Side-chain substitutions in a nanobody against a Proteus DUF6694 family lipoprotein

The surface covered by this nanobody was a largely helical face of a DUF6694 family lipoprotein from Proteus, where leucine, methionine and phenylalanine side chains lay among lysines and other polar residues. Every structure and every effect on binding described here was computed, with nothing measured in the lab.

Target sequence, possibly one domain of the protein: MKKFLTVAVLSLFLIGCGEAKFKASSTDEIKQSMQLMKEELPAEQFAQLQKAVLKAMFEVGSTKGSDQEKQQLFKDKLDGKTAKEIIEMAEKK

Starting nanobody: QVQLQESGGGLVQAGGSLRLSCAASAAISSLIGVGWYRQAPGKERAAAAAAFGDGSTIAADSVKGRFTISRDNAKNTVYLQMNSLKPEDTAVYYCAAILNFGPDFDYWGQGTQVTVSS

This is the structural model for those sequences.
């Protein structure tokens, strides 16, 4: 089975059945999450997501702590959430 | 590798203005964004403001409305216009590059001192 079947199933899932969830356990997963959500969302909503994620980075960067503590705090804010949930979280406060 | 160099710091009276520059060794259009952090004597480094590749910006509440970020892509330079300066703004200001979304910034400059006298 080639990547085409995997891509087709993923694309159908993202378009028709569900929303991608942000994975924030590593830099590579964060990159992949942003790319997937860029493909999923209209440009205006993706811009809102970018701003929400950057707000989270900004907040984490303002905290005292080790690299590991900051990584965990960033993960706690974003991991497992859909783009809509992340945007709504940032807009609430 | 991206190298960042800040300039434009100095001594200024309260209520005055300064413009900081951050020159990048790589095209700033290839960065997700550039942020400004500051560290006052005896305090932790704190985020001040950031500008992103899509033109959006974010600023800490303490500087909102007073600090403005702008970019000159042709010069690979980001500016921080600092108005209505207060003694509390006294700090070393660092430019930092954002290549990847994540909990940390990828590259940092050497810093430039800003001193605001009362």
């Amino acid at each position: 089975m080639k990547k085409f079947l995997t891509v087709a199933v993923l694309s159908l899932f993202l378009i028709g059945c569900g929303e991608a969830k942000f994975k924030a356990s590593s830099t590579d997963e964060i990159k992949q999450s942003m790319q997937l959500m860029k493909e999923e969302l209209p440009a205006e909503q993706f811009a809102q997501l970018q701003k929400a994620v950057l707000k989270a980075m900004f907040e984490v960067g303002s905290t005292k702590g080790s690299d590991q503590e900051k990584q965990q705090l960033f993960k706690d804010k974003l991991d497992g959430k859909t783009a809509k949930e992340i945007i709504e979280m940032a807009e609430k406060k | 590798q991206v190298q960042l160099q800040e300039s434009g710091g100095g001594l200024v009276q309260a209520g005055g203005s300064l413009r900081l520059s951050c020159a990048a060794s790589a095209a700033i259009s290839s960065l997700i964004g550039v942020g400004w952090y500051r560290q006052a004597p005896g305090k932790e480094r704190a985020a001040a403001a950031a500008a992103f590749g899509d033109g959006s910006t974010i600023a800490a509440d303490s500087v909102k409305g007073r600090f403005t970020i702008s970019r000159d892509n042709a010069k690979n330079t980001v500016y921080l216009q600092m108005n209505s300066l207060k003694p509390e703004d006294t700090a070393v200001y660092y430019c930092a590059a954002i290549l990847n979304f994540g909990p940390d910034f990828d590259y940092w400059g050497q810093g430039t001192q800003v001193t605001v006298s009362s």

Residues are numbered sequentially along each chain, without an antibody numbering scheme. Each trial made one substitution in the parent, meaning the best design up to that point.

The first trial was P103Q, in CDR3: predicted binding deteriorated versus the parent. The proline had rested against target Q71 and F74, whereas the glutamine variant could not be placed on the target with confidence. Proline restricts the backbone, so a flexible polar residue may have loosened the loop as well as giving up a nonpolar contact.

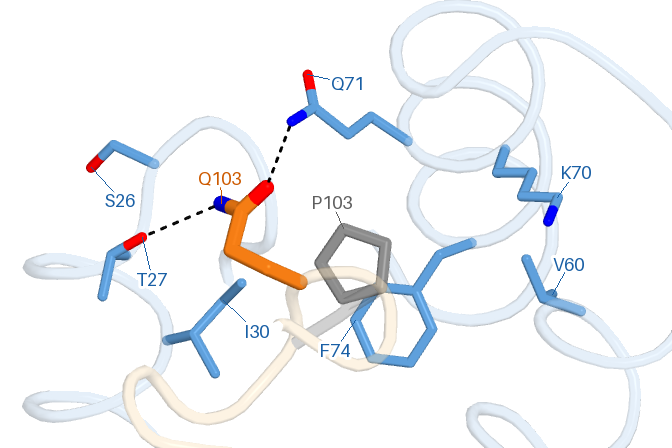
P103Q near target Q71 and F74, with the old side chain in gray, the new one in orange and target residues in blue. The close-ups each come from a single predicted structure, whose polar contacts are dashed; a bond that most other predictions lack is treated as absent in the text.

What D104Y produced, next door in CDR3, was essentially unaltered predicted binding. The aspartate had sat close to target D67, an unfavorable pairing of negative charges, and the tyrosine lay against D67 instead. Binder N100, however, lost touch with target K31. The gain and loss may have canceled, and the parent was kept.

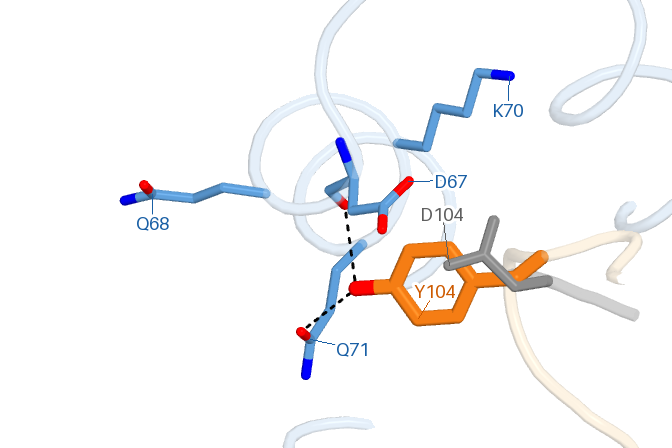
D104Y with target D67, Q68, K70 and Q71.

Against the target, the CDR3 variant I98V was predicted to perform better than the parent. The isoleucine had touched target M57, while the valine, one carbon smaller, met L54 in a shifted pose. Binder I32 gained target Q50, binder F52 gained K55 and binder D54 reached K51, although binder N100 and P103 left K31 and Q71, respectively. Trimming the side chain seemed to let CDR1 and CDR2 settle onto the helix. I98V was carried forward.

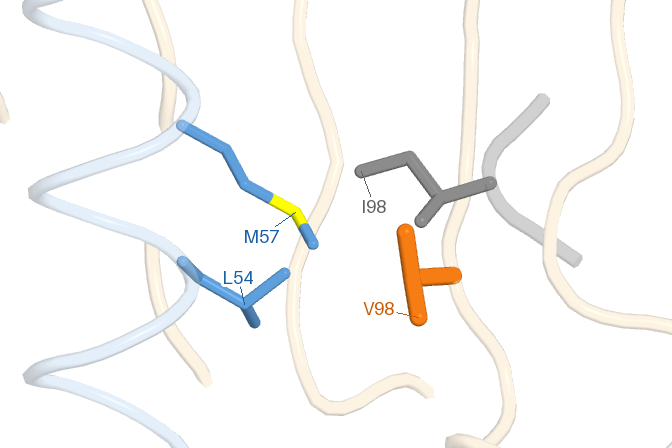
I98V with target L54 and M57.

When the CDR1 variant I32L was set against this new parent, its modelled binding was inferior. Isoleucine had reached target Q50 and L54, but leucine kept only L54. The contact from binder D54 to target K51 also went, as did a hydrogen bond from the binder's P103 backbone to target K31. The two side chains are the same size, so branching next to the backbone, which leucine lacks, probably mattered.

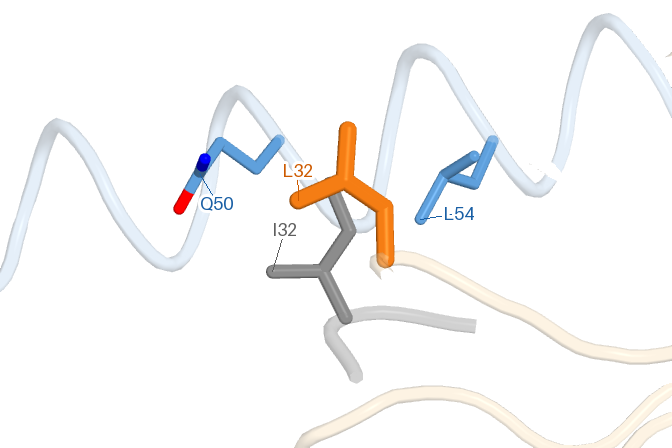
I32L with target Q50 and L54.

Binding-wise, the CDR2 variant F52I was predicted to be impaired. The phenylalanine ring had spanned target K51, L54 and K55, and isoleucine missed K55. The pose moved, bringing new framework contacts with target G61, S62 and K64, but breaking the backbone hydrogen bond between binder A47 and target G61 and pulling binder I32 off Q50 and L54. A flat ring apparently covered the leucine and the nonpolar stems of the lysines better than a compact branched group.

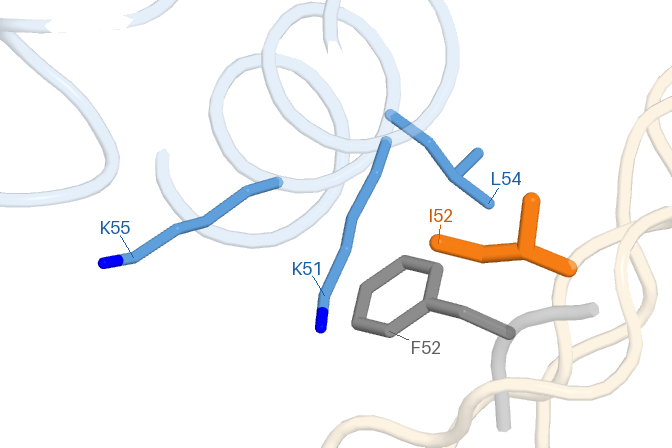
F52I with target K51, L54 and K55.

With S56I swapped into CDR2, the nanobody ended up a much weaker binder in the prediction. Serine had formed a hydrogen bond with target K51. Isoleucine could only lean on that lysine and on the target's A47, and the pose shifted. Binder I32 lost Q50 and L54, binder F52 lost K51, and binder D104 came near the like-charged D67 again. Contacts regained with target M57 and Q71 did not compensate, suggesting that the lysine needed a polar partner here.

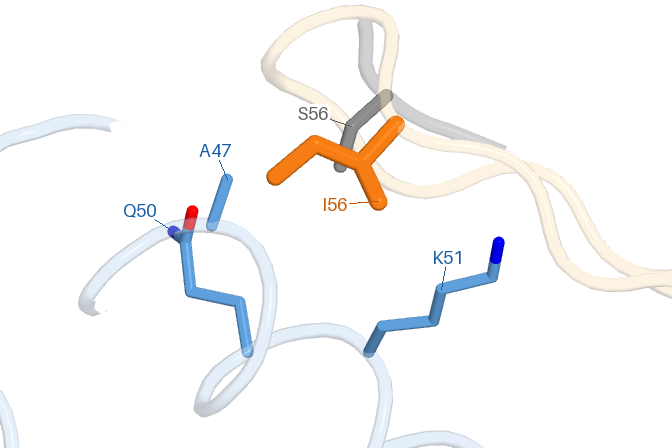
S56I with target A47, Q50 and K51, the old binder laid onto the new pose.

Next came F101Y, in CDR3: computed binding fell below the parent's. The phenylalanine had nestled among target M34, Q50, V53, L54 and M57. Tyrosine made a hydrogen bond with Q50 and touched I30 and M34, but gave up V53, L54 and M57 as the pose changed. Binder P103 gained target F74 and lost its backbone hydrogen bond to K31. This mostly hydrophobic site seemed unable to take a hydroxyl without moving the binder.

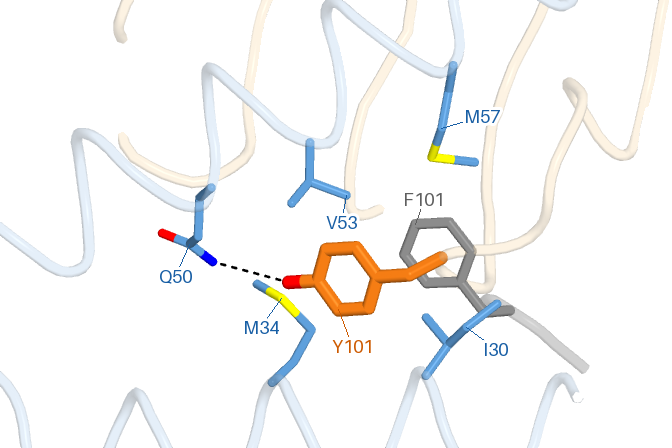
F101Y with target I30, M34, Q50, V53 and M57, the old binder laid onto the new pose.

What F52Y produced was weaker predicted binding. Tyrosine retained target K51 and L54 but, like isoleucine, lost K55. The hydrogen bonds from binder S56 to K51 and from the P103 backbone to K31 disappeared, along with the contact between binder I32 and Q50. New contacts with target G61, Q71 and F74 did not make up the difference. An aromatic ring alone was evidently not enough, and the fit may have depended on phenylalanine's exact shape.

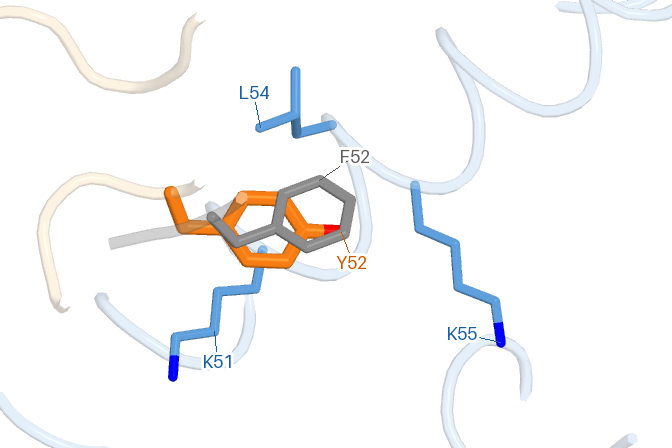
F52Y with target K51, L54 and K55.

Against the target, the CDR2 variant A50D was expected to outperform the parent. Both alanine and aspartate lay against target F58, and no new salt bridge or hydrogen bond to the target appeared. A carboxylate is not an obvious partner for a phenyl ring, and the contacts did not explain the gain. A50D joined I98V in the parent.

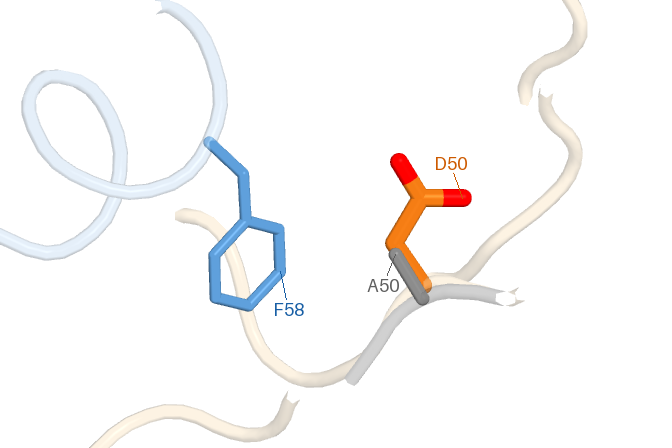
A50D with target F58.

The I58L variant, also in CDR2, was compared with that parent, and its predicted binding was inferior. Leucine touched target K55 and F58 just as isoleucine had. A subtler difference in fit or backbone preference was possible, but the contacts offered no explanation.

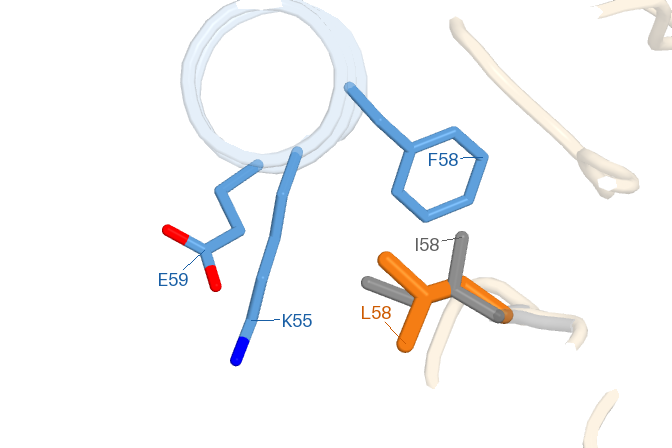
I58L with target K55, F58 and E59.

Binding-wise, F101Y, tried again with A50D now present, was severely impaired in the prediction. This time tyrosine kept target M34, V53, L54 and M57 while forming the hydrogen bond to Q50, yet the pose still shifted. Binder I32 lost Q50, and the binder's R45 backbone lost a hydrogen bond to K70. Added CDR3 contacts with M57, Q71 and F74 did not rescue it, nor did moving binder E44 away from target D67. In both backgrounds, accommodating the hydroxyl appeared to cost more than its hydrogen bond returned.

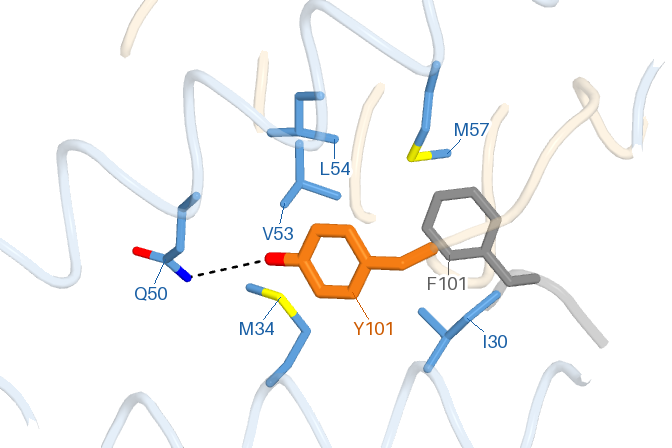
F101Y with target I30, M34, Q50, V53, L54 and M57, the old binder laid onto the new pose.

Swapping in G102Y left the nanobody a far weaker predicted binder. This CDR3 glycine had only grazed target K31, and the tyrosine variant had no reliable docking arrangement. There may have been no room for a large ring, or the loop may have needed backbone angles that glycine adopts most easily.

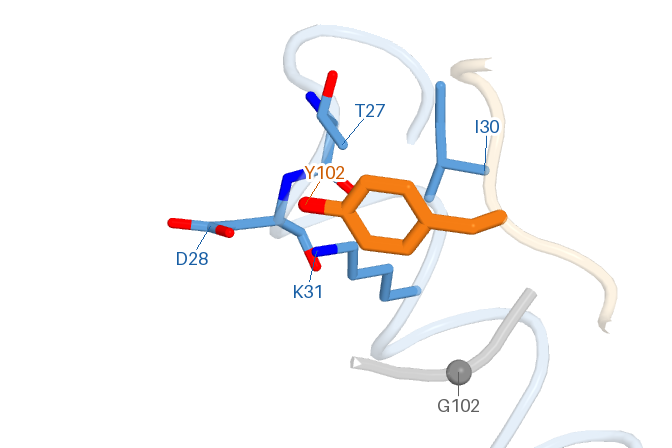
G102Y with target T27, D28, I30 and K31, the variant laid onto the earlier design's pose.

F52P followed: modelled binding deteriorated sharply versus the parent. Where phenylalanine had covered target K51, L54 and K55, proline left the placement of the whole nanobody uncertain. It removed the broad ring and constrained the CDR2 backbone, either of which could have disrupted this part of the interface.

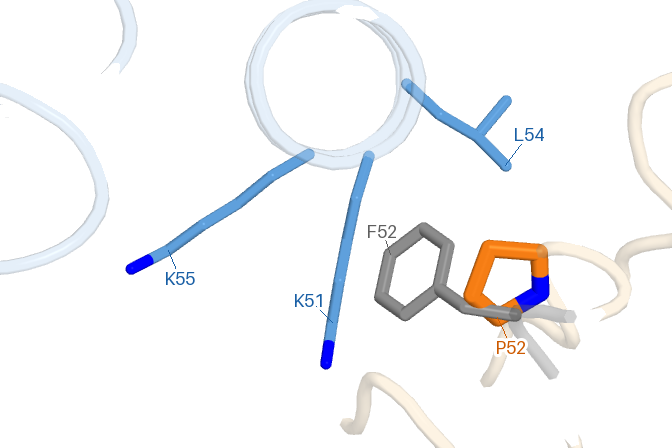
F52P with target K51, L54 and K55.

What S56D produced was predicted binding about level with the parent's. The serine's hydrogen bond to target K51 gave way to a salt bridge, with the aspartate also lying against the lysine. Taken with S56I, this suggested that a small polar partner for K51 sufficed and a full charge added little. The parent retained serine.

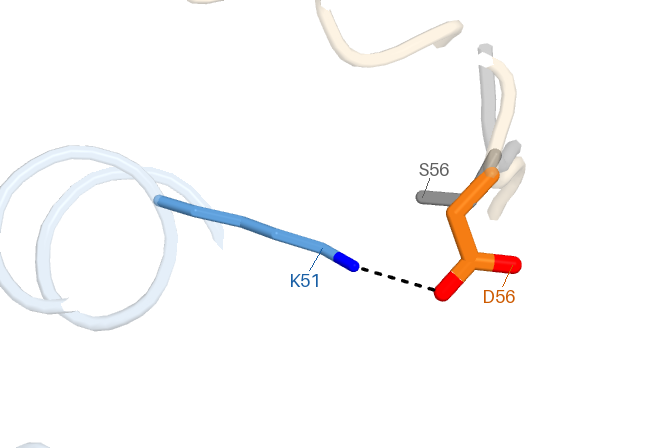
S56D with target K51.

Against the target, the I58K variant was predicted to perform far worse than the parent. Isoleucine had bridged target K55 and F58, while the lysine variant yielded no trustworthy pose. Putting a positive charge beside K55 and removing a branched hydrophobic partner for F58 were both plausible causes. Since leucine had also fallen short, shape probably counted here as well as charge.

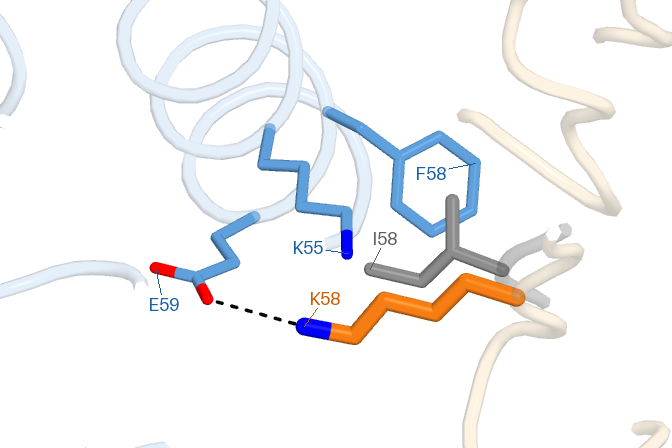
I58K with target K55, F58 and E59.

The I32V variant was set against the parent, and its computed binding was superior. Valine held on to target Q50 and L54, so the contacts alone did not account for the improvement. It did preserve the branch next to the backbone that leucine had lacked, and its smaller size may have eased the fit. I32V was kept.

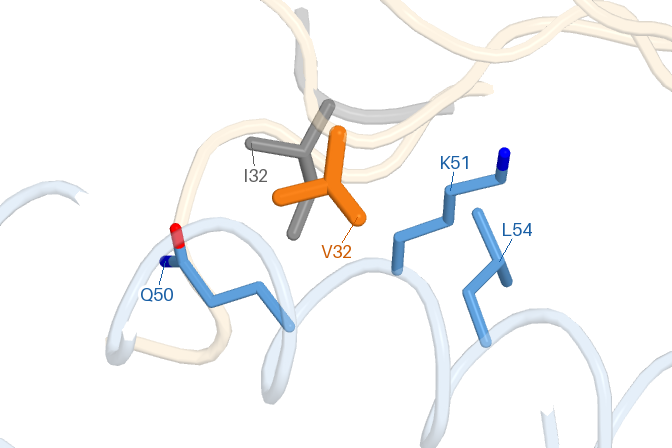
I32V with target Q50, K51 and L54.

The best design overall was I32V/A50D/I98V, which had a confidently modelled interface and was predicted to bind far better than the starting nanobody.

Final sequence: QVQLQESGGGLVQAGGSLRLSCAASAAISSLVGVGWYRQAPGKERAAAADAFGDGSTIAADSVKGRFTISRDNAKNTVYLQMNSLKPEDTAVYYCAAVLNFGPDFDYWGQGTQVTVSS

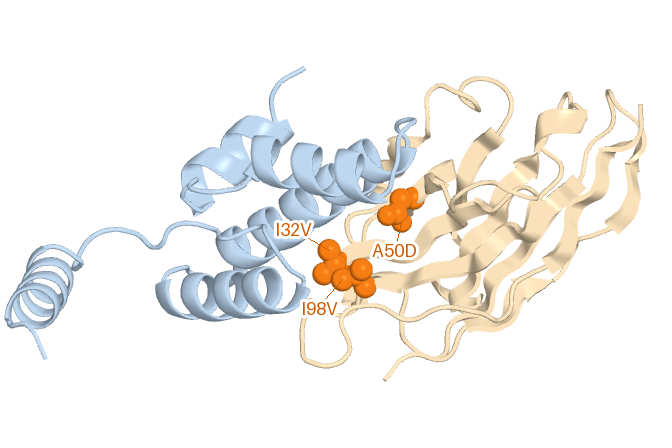
The whole final complex, with the target in pale blue, the binder in pale orange and the side chains that differ from the start as orange spheres.

On this target, the predictions favored close hydrophobic packing along the helix from Q50 to F58. Target L54 was central, surrounded by binder V32, F52, V98 and F101. That called for small branched valines at binder positions 32 and 98, with phenylalanine at 52 to span target K51, L54 and K55, and at 101 to fill the site lined by M34, V53 and M57. Target F58 was best met by isoleucine at binder position 58 and, for unclear reasons, aspartate at 50.

Around that core, the predictions favored a small polar residue at binder position 56 for target K51, which also formed a salt bridge with binder D54. In CDR3 they favored keeping G102 and P103 near target K31. Binder F105 against target T27, I30, K31 and M57, and the backbone hydrogen bond from framework A47 to target G61, also supported the interface, though neither binder position was varied.

The changes to avoid, by these predictions, were tyrosine in place of binder F52 or F101, isoleucine or proline at 52, leucine at 32 or 58, lysine at 58, a hydrophobic residue at 56, bulk at 102 and glutamine at 103. Neither adding a salt bridge at 56 nor removing the charge clash at 104 was enough to improve predicted binding.